Target, a bacterial glycoside hydrolase family 13 N-terminal domain-containing protein: MSSNVTIGSSAPLGATVQPSGVNFSVYSKNVSLVELLLFDSEDDIKPARVIALDAQKNRTYHYWHVLVPGLEPGQLYGFRATGEFNPKQGLRGRRAAVRPG

Starting antibody Fv: VH: QVQLVQSGAEVKKPGASVKVSCKASGYTFTGFSISWVRQAPGQGIEWMGWINAGDGDTNYAQKVQGRVTMTTDRSTSTAYMDLRSLRSDDTAVYYCARQKIPLPGDYSNGNPFGVWGQGTTVTVSS VL: DVVMTQSPLSLPVTLGQPASISCRSSQSLLNIYGYTNLNWFQQRPGQSPRRLIYKVSNRDSGVPDRFSGSGSGTDFTLKISRVEAEDVGFYYCMQASLEQYTFGGGTKVEIK

Co-folded model of the target and the binder:
Amino acid sequence: MSSNVTIGSSAPLGATVQPSGVNFSVYSKNVSLVELLLFDSEDDIKPARVIALDAQKNRTYHYWHVLVPGLEPGQLYGFRATGEFNPKQGLRGRRAAVRPG
Amino acid sequence: QVQLVQSGAEVKKPGASVKVSCKASGYTFTGFSISWVRQAPGQGIEWMGWINAGDGDTNYAQKVQGRVTMTTDRSTSTAYMDLRSLRSDDTAVYYCARQKIPLPGDYSNGNPFGVWGQGTTVTVSS
Amino acid sequence: DVVMTQSPLSLPVTLGQPASISCRSSQSLLNIYGYTNLNWFQQRPGQSPRRLIYKVSNRDSGVPDRFSGSGSGTDFTLKISRVEAEDVGFYYCMQASLEQYTFGGGTKVEIK
């Protein structure tokens, strides 16, 4: 299996279940960093896993994307973004669960 | 349910090789890594290495570097650990355990060893 | 390589009483992102190890709430608030913060 599979696709938006994992795509303009946040529980304040997306490999136009192997429906996730205007206050989506198919 | 089922006990002589299998079920095999550890009689646990079932990448413990080869067979969802040039101090129970594949940009090193195999006893004696 | 040192090596306890196991690493396990991959495993007699705690303080699914983990940097603790008969066995800490994973030497918990 190629190591490039984790780059993912810019479409569709949100979380899309695939054979070996979940594809994530989020629109975010005028930011320098997008982080995918993965949570084990709805009550957790701190994410269990944080994946920084690379602006060269994991971005198409303003869509930031990644395929995370081994995730299944029900995985809780969110995004955090850091921009030049508000570097300490990034965009933060609501926590969501990866839905079946 | 996620399950790791290992091959049966082995008895070997010094200088031989052993190949232990670990068959995975209940999840997408290529989405995870498999680690191997061992436990000598009356001793603690020693990590031997991992293999990424998605791309075949490996990371071996320095103590066994050069003597171990880890492989997978995607068609059977099975991981293998081949240990060569056996010595009596390789006598141990060998375990496989599942871990998440780390990604570029991943701030943490995944959640290791949430699912374990039942163990395979390897006895090396003359 | 990072050395993980557990204490005590043997821990006789009375049923219903608390137990505490220490794990110390030879270097900090805190990475540049503020995460620490320090884990605790239980091995009951004759069984495979079972994960109890991951990333310092997170209980694995199905682990009773009498188990808790804490610590930072180089010093970590597993606590059992009220020991039960089923808690007999060996306990191991393990770090996966570095490329070479290492286990502590183990702590035997037994009922007095």

The site centres on the target's Ala48–Ala52 strand, which meets CDR-H3 of the heavy chain (HC) and CDR-L1 and CDR-L2 of the light chain (LC). HC loops also reach target Thr6, Ser20 and Val68–Gly70. Numbering is sequential along each chain. All structures and binding outcomes here are computational estimates, and none has been measured.

The first design combines HC Y27D and F32Y. Tyr27 has no stable target contact, while Phe32 rests on target Gly70. It scores far below the starting antibody and has no reliable pose. The added hydroxyl may crowd Gly70, or losing Tyr27 may unsettle CDR-H1.

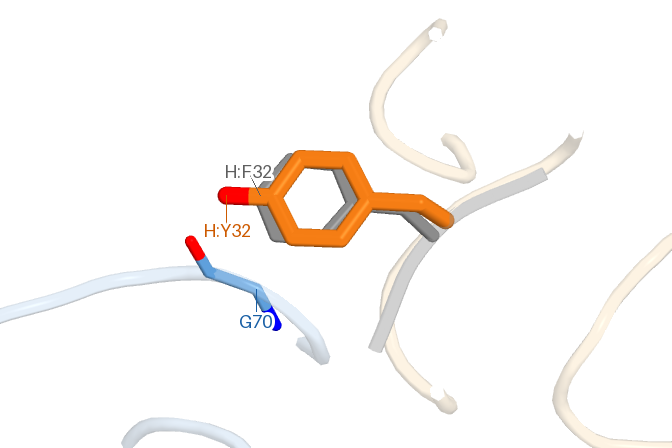
HC F32Y by target Gly70, overlaid on the earlier pose, with the old side chain gray, the new one orange and the target blue. Throughout, dashed lines are the polar contacts of just the one model drawn; the text counts only contacts that most of the models share.

HC I101P and D106E alter CDR-H3. Ile101 touches target Pro69 and hydrogen-bonds to Arg49 through its backbone; Asp106 salt-bridges Arg49 and contacts Ile51. The pair ranks worse, with an uncertain pose. Proline constrains the backbone, and the longer glutamate may misplace the charge.

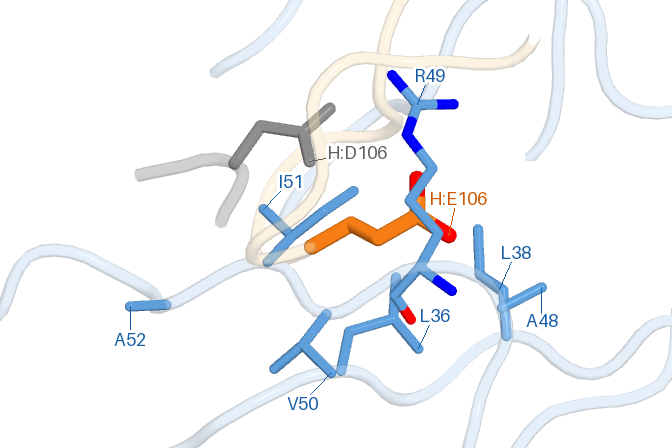
HC D106E near target Arg49 and Ile51, overlaid on the earlier pose.

Next come HC D55N, K100R and S108G with LC Q100P. The HC residues graze target Met1 and Ser3, Arg49, and Ala48–Val50, respectively; LC Gln100 has no stable contact. This scores far above the start and becomes the working design. LC Tyr33 takes over from HC Tyr107 in contacting and hydrogen-bonding to target Glu35. HC Asn109 now meets Arg49, while HC Ile101 loses its hydrogen bond. The new residues touch little, and HC Arg100 even sits near the like-charged Arg49, so the gain may be indirect, perhaps through Gly108 letting the loop resettle.

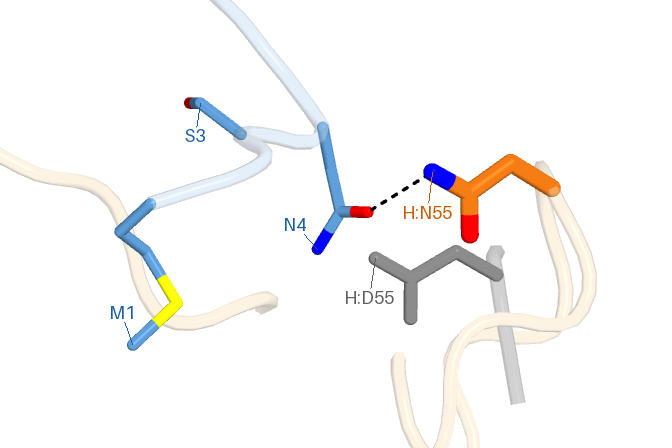
HC D55N beside target Met1, Ser3 and Asn4.

HC R100K restores lysine near target Arg49, and LC G34Y replaces a glycine that skims target Lys46. The result is far inferior by the score, and its pose is unreliable. A ring may not fit at LC 34, though the reversion could also contribute.

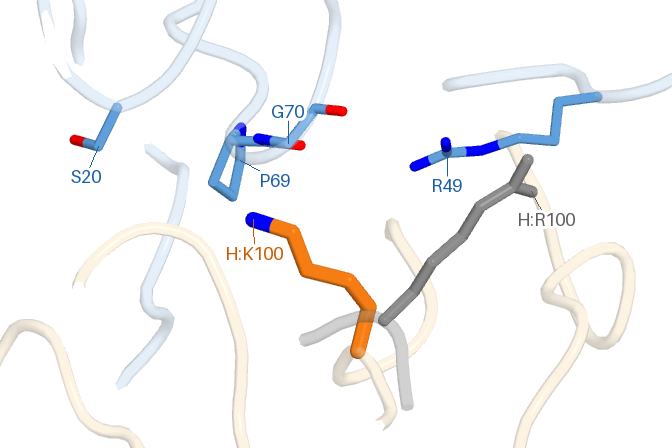
HC R100K near target Arg49 and Pro69, overlaid on the earlier pose.

Another design carries HC F32L, P104V and Y107S with LC Y33R. Phe32 lies on target Gly70, Pro104 has no stable contact, Tyr107 pairs its backbone with Val50, and Tyr33 engages Glu35 and Val50. It ranks far worse, and the model cannot place it dependably. Removing three aromatic rings at once plausibly costs too much packing.

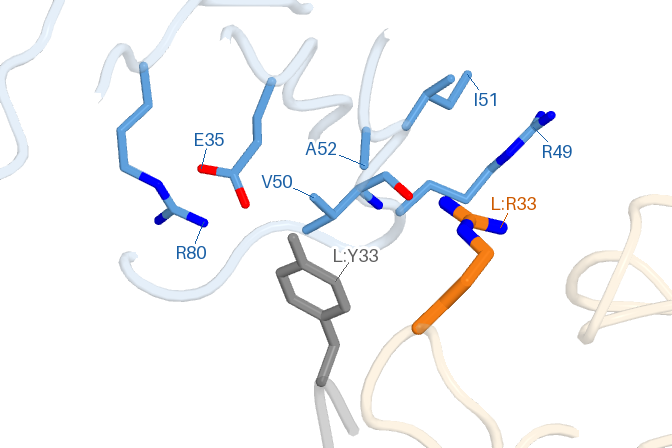
LC Y33R near target Glu35, Val50 and Arg80, overlaid on the earlier pose.

HC D57G, P104L and D106N are tried with LC Y35S. Asp57 hydrogen-bonds to target Ser2, Pro104 lacks a stable partner, and Asp106 salt-bridges Arg49. Tyr35 covers Lys46–Ala48 and Val50 and hydrogen-bonds to the Pro47 backbone. The set is predicted to be highly damaging and yields no clear pose. Losing the charge at HC 106 and the ring at LC 35 are likely causes.

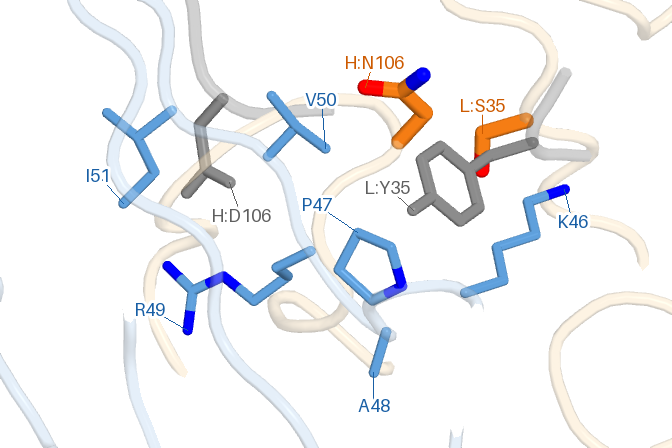
LC Y35S and HC D106N along target Lys46–Ile51, overlaid on the earlier pose.

HC F32Y, R100H and I101M change residues next to target Gly70, Arg49 and Pro69, respectively. The design scores far below the working design, with no trustworthy pose. Flexible methionine may fit Pro69 less well than isoleucine, but the effects cannot be separated.

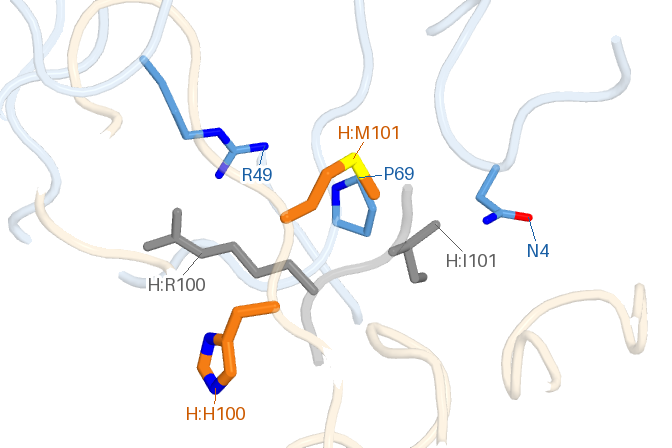
HC I101M and R100H near target Arg49 and Pro69, overlaid on the earlier pose.

HC L103I and N109G accompany LC L30E. Leu103 contacts target Pro69, Asn109 lies against Arg49, and Leu30 has no stable contact. The combination ranks better and becomes the working design. Ile103 reaches target Thr6, Ile51, Val68 and Pro69, while Gly109 only brushes Arg49 and Glu30 finds no partner. A better fit of isoleucine in this largely hydrophobic patch is a plausible, though unisolated, reason.

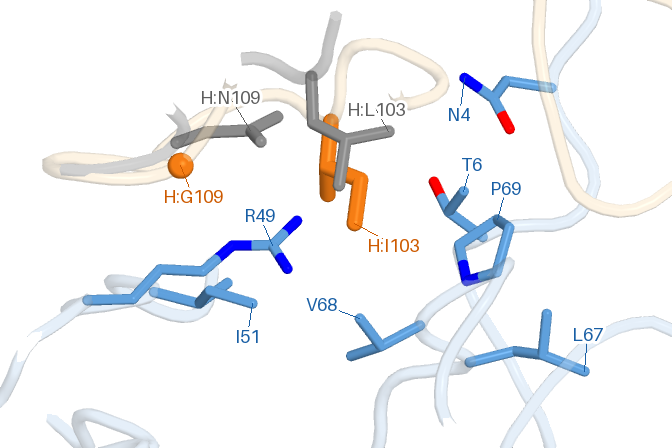
HC L103I and N109G with target Thr6, Arg49, Ile51, Val68 and Pro69.

HC D57H and G109L with LC Y35I replace the hydrogen-bond partner of target Ser2, the glycine by Arg49, and the ring over Lys46–Ala48 and Val50. The design is far inferior by the score and has no settled pose. Leucine may crowd CDR-H3, and isoleucine cannot offer tyrosine's flat face.

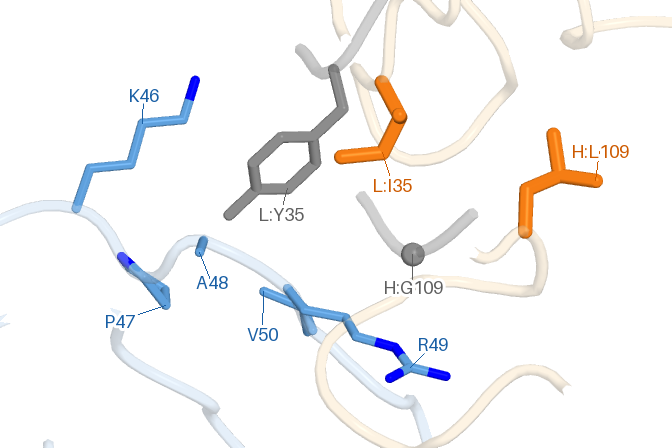
LC Y35I and HC G109L along target Lys46–Val50, overlaid on the earlier pose.

The next substitutions are HC D57K, I103L, G108Y and G109N. Asp57 bonds to target Ser2, Ile103 fills the hydrophobic patch, and both glycines lightly touch Arg49. This ranks far worse. Lys57 loses Ser2, Leu103 misses Ile51, Tyr108 adds no real contact and Asn109 has no stable one. LC Tyr33 also loses Glu35 and Val50. New hydrogen bonds from HC Tyr107 to Glu35 and HC Asn52 to target Asn4 apparently do not compensate.

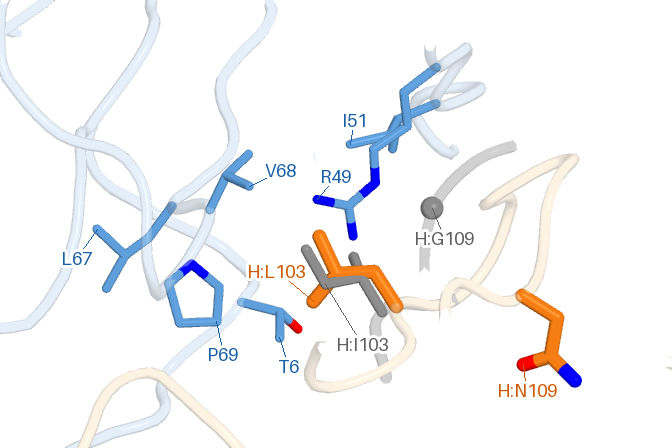
HC I103L and G109N with target Thr6, Arg49, Ile51, Val68 and Pro69.

HC G114E and LC L98H, both at positions without stable contacts, join LC Y35F, at the ring that hydrogen-bonds to target Pro47. The set is predicted to be tolerated, scoring about level, and is not kept. Phe35 lies on target Ala48–Val50, and the other two still find no partner. The hydroxyl therefore seems dispensable.

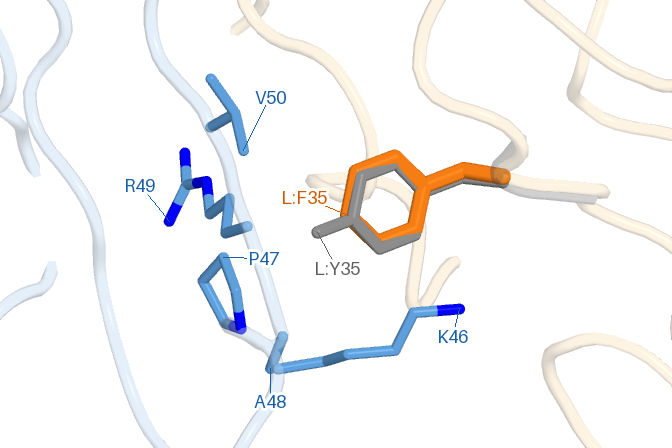
LC Y35F along target Lys46–Val50.

LC Y35F, again removing the hydroxyl bonded to target Pro47, is now paired with LC N31D, where asparagine has no stable contact. This is superior by the score and becomes the working design. Phe35 spans target Pro47–Val50, while Asp31 makes no lasting contact. Since Y35F gave no net gain in its previous company, Asp31 may help through loop shape or long-range attraction to the target's basic residues; the contacts do not settle it.

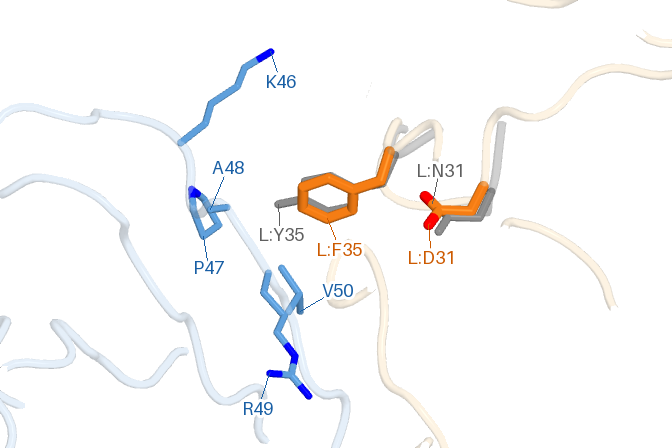
LC Y35F and N31D near target Lys46–Val50.

HC P102I, I103L and G109P change a proline without stable contacts, the isoleucine in the hydrophobic patch, and the glycine by target Arg49. The design scores far below the working design and cannot be placed with confidence. Removing one proline and adding another probably reshapes CDR-H3.

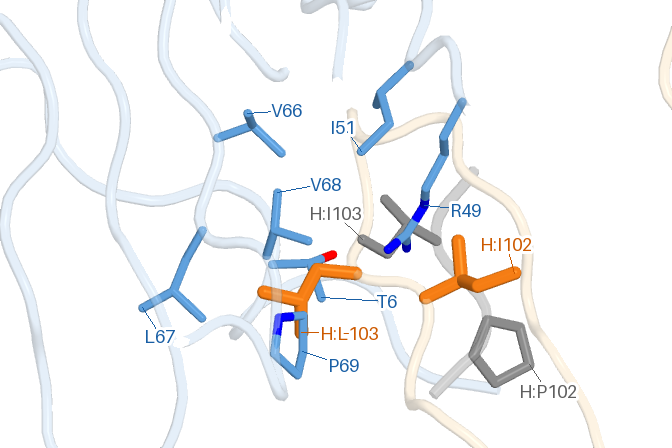
HC I103L and P102I near target Thr6, Ile51 and Val66–Pro69, overlaid on the earlier pose.

HC P104Y and D106G come with LC Y33S. Pro104 skims target Thr6, Ile51 and Ala52, Asp106 pairs with Arg49, and Tyr33 holds Glu35 and Val50. They are predicted to be very damaging, leaving the pose unresolved. Glycine cannot form the salt bridge, and serine is probably too short to reach Glu35.

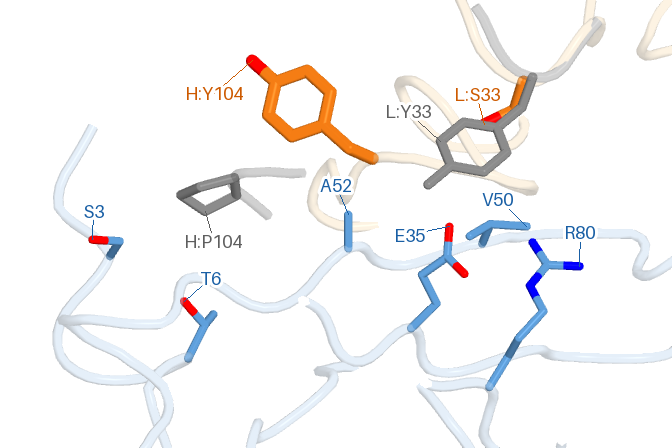
HC P104Y and LC Y33S near target Thr6, Glu35, Val50 and Ala52, overlaid on the earlier pose.

HC G108S and G109D replace the glycines grazing target Arg49, while LC F35Y returns a hydroxyl to the ring on Pro47–Val50. The design ranks far worse. Tyr35 regains its hydrogen bond to Pro47, HC Asp106 lies more closely on Arg49, and Ser108 and Asp109 touch only lightly. These contacts do not explain the drop; the loop may need glycine's freedom.

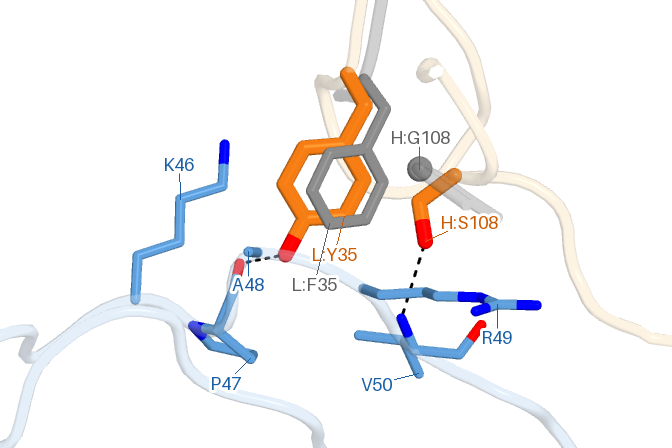
LC F35Y and HC G108S along target Lys46–Val50.

HC G110S and LC L98H change two residues with no stable target contact. The design scores about the same and is not carried forward. Neither new side chain engages the target, which fits the neutral result.

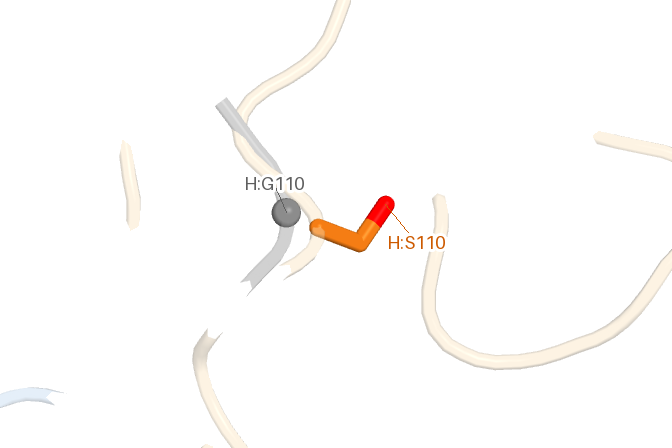
HC G110S, with no target residue close enough to draw.

HC G31S and F32H are combined with LC Y33W and F35Y. Gly31 pairs its backbone with target Gly70, Phe32 rests on that same residue, Tyr33 bonds to Glu35, and Phe35 covers Pro47–Val50. The result is far inferior by the score, without a credible pose. Tryptophan lacks the hydroxyl for Glu35, and the HC substitutions may disturb the close approach to Gly70.

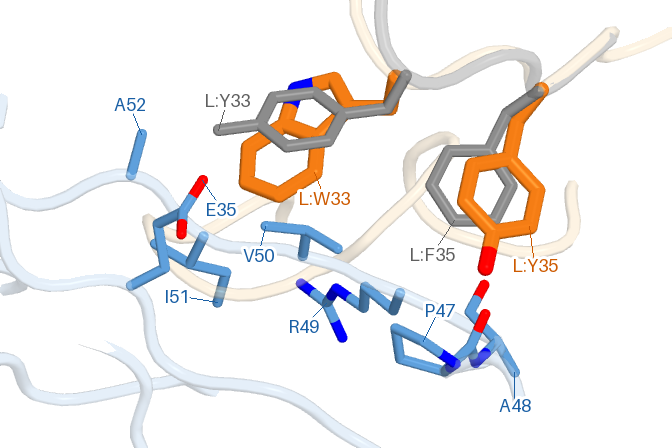
LC Y33W and F35Y near target Glu35 and Pro47–Ala52, overlaid on the earlier pose.

The best design overall carries HC D55N, K100R, L103I, S108G and N109G with LC L30E, N31D, Y35F and Q100P. It ranks far better than the start, and its interface is predicted with confidence.

Final sequences: VH: QVQLVQSGAEVKKPGASVKVSCKASGYTFTGFSISWVRQAPGQGIEWMGWINAGNGDTNYAQKVQGRVTMTTDRSTSTAYMDLRSLRSDDTAVYYCARQRIPIPGDYGGGNPFGVWGQGTTVTVSS VL: DVVMTQSPLSLPVTLGQPASISCRSSQSLEDIYGFTNLNWFQQRPGQSPRRLIYKVSNRDSGVPDRFSGSGSGTDFTLKISRVEAEDVGFYYCMQASLEPYTFGGGTKVEIK

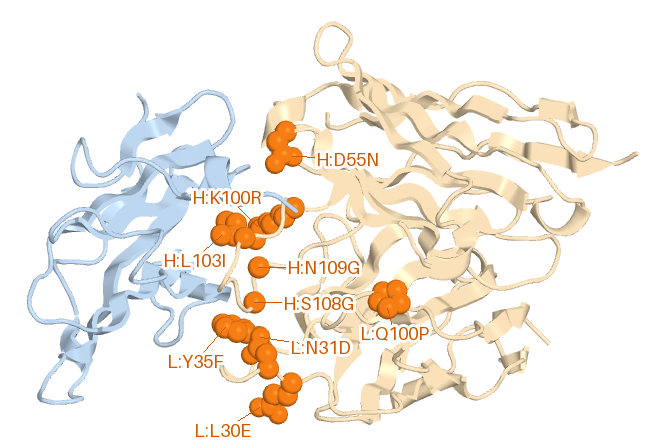
The final complex, with the target pale blue, the binder pale orange and side chains that differ from the start as orange spheres.

The predictions favor a binder that pairs its backbone with the target's exposed strand, as HC Gly105 and Tyr107 do with Ala52 and Val50, aided by LC Lys55 bonding to the Ala48 backbone. Around that strand they favor aspartate at HC 106 for target Arg49, isoleucines at HC 101 and 103 for Pro69 and the adjoining hydrophobic patch, tyrosine at LC 33 for Glu35, and an aromatic ring, with no need for a hydroxyl, at LC 35 over Pro47–Val50. HC Gly31 and Phe32 against target Gly70, and HC Asp57 by Met1 and Ser2, hold the edge.

They disfavor replacing the glycines now at HC 108 and 109, moving the CDR-H3 prolines, removing the charge at HC 106, or giving up the CDR-L1 rings. Every design changes several residues, so these preferences are inferences from combinations.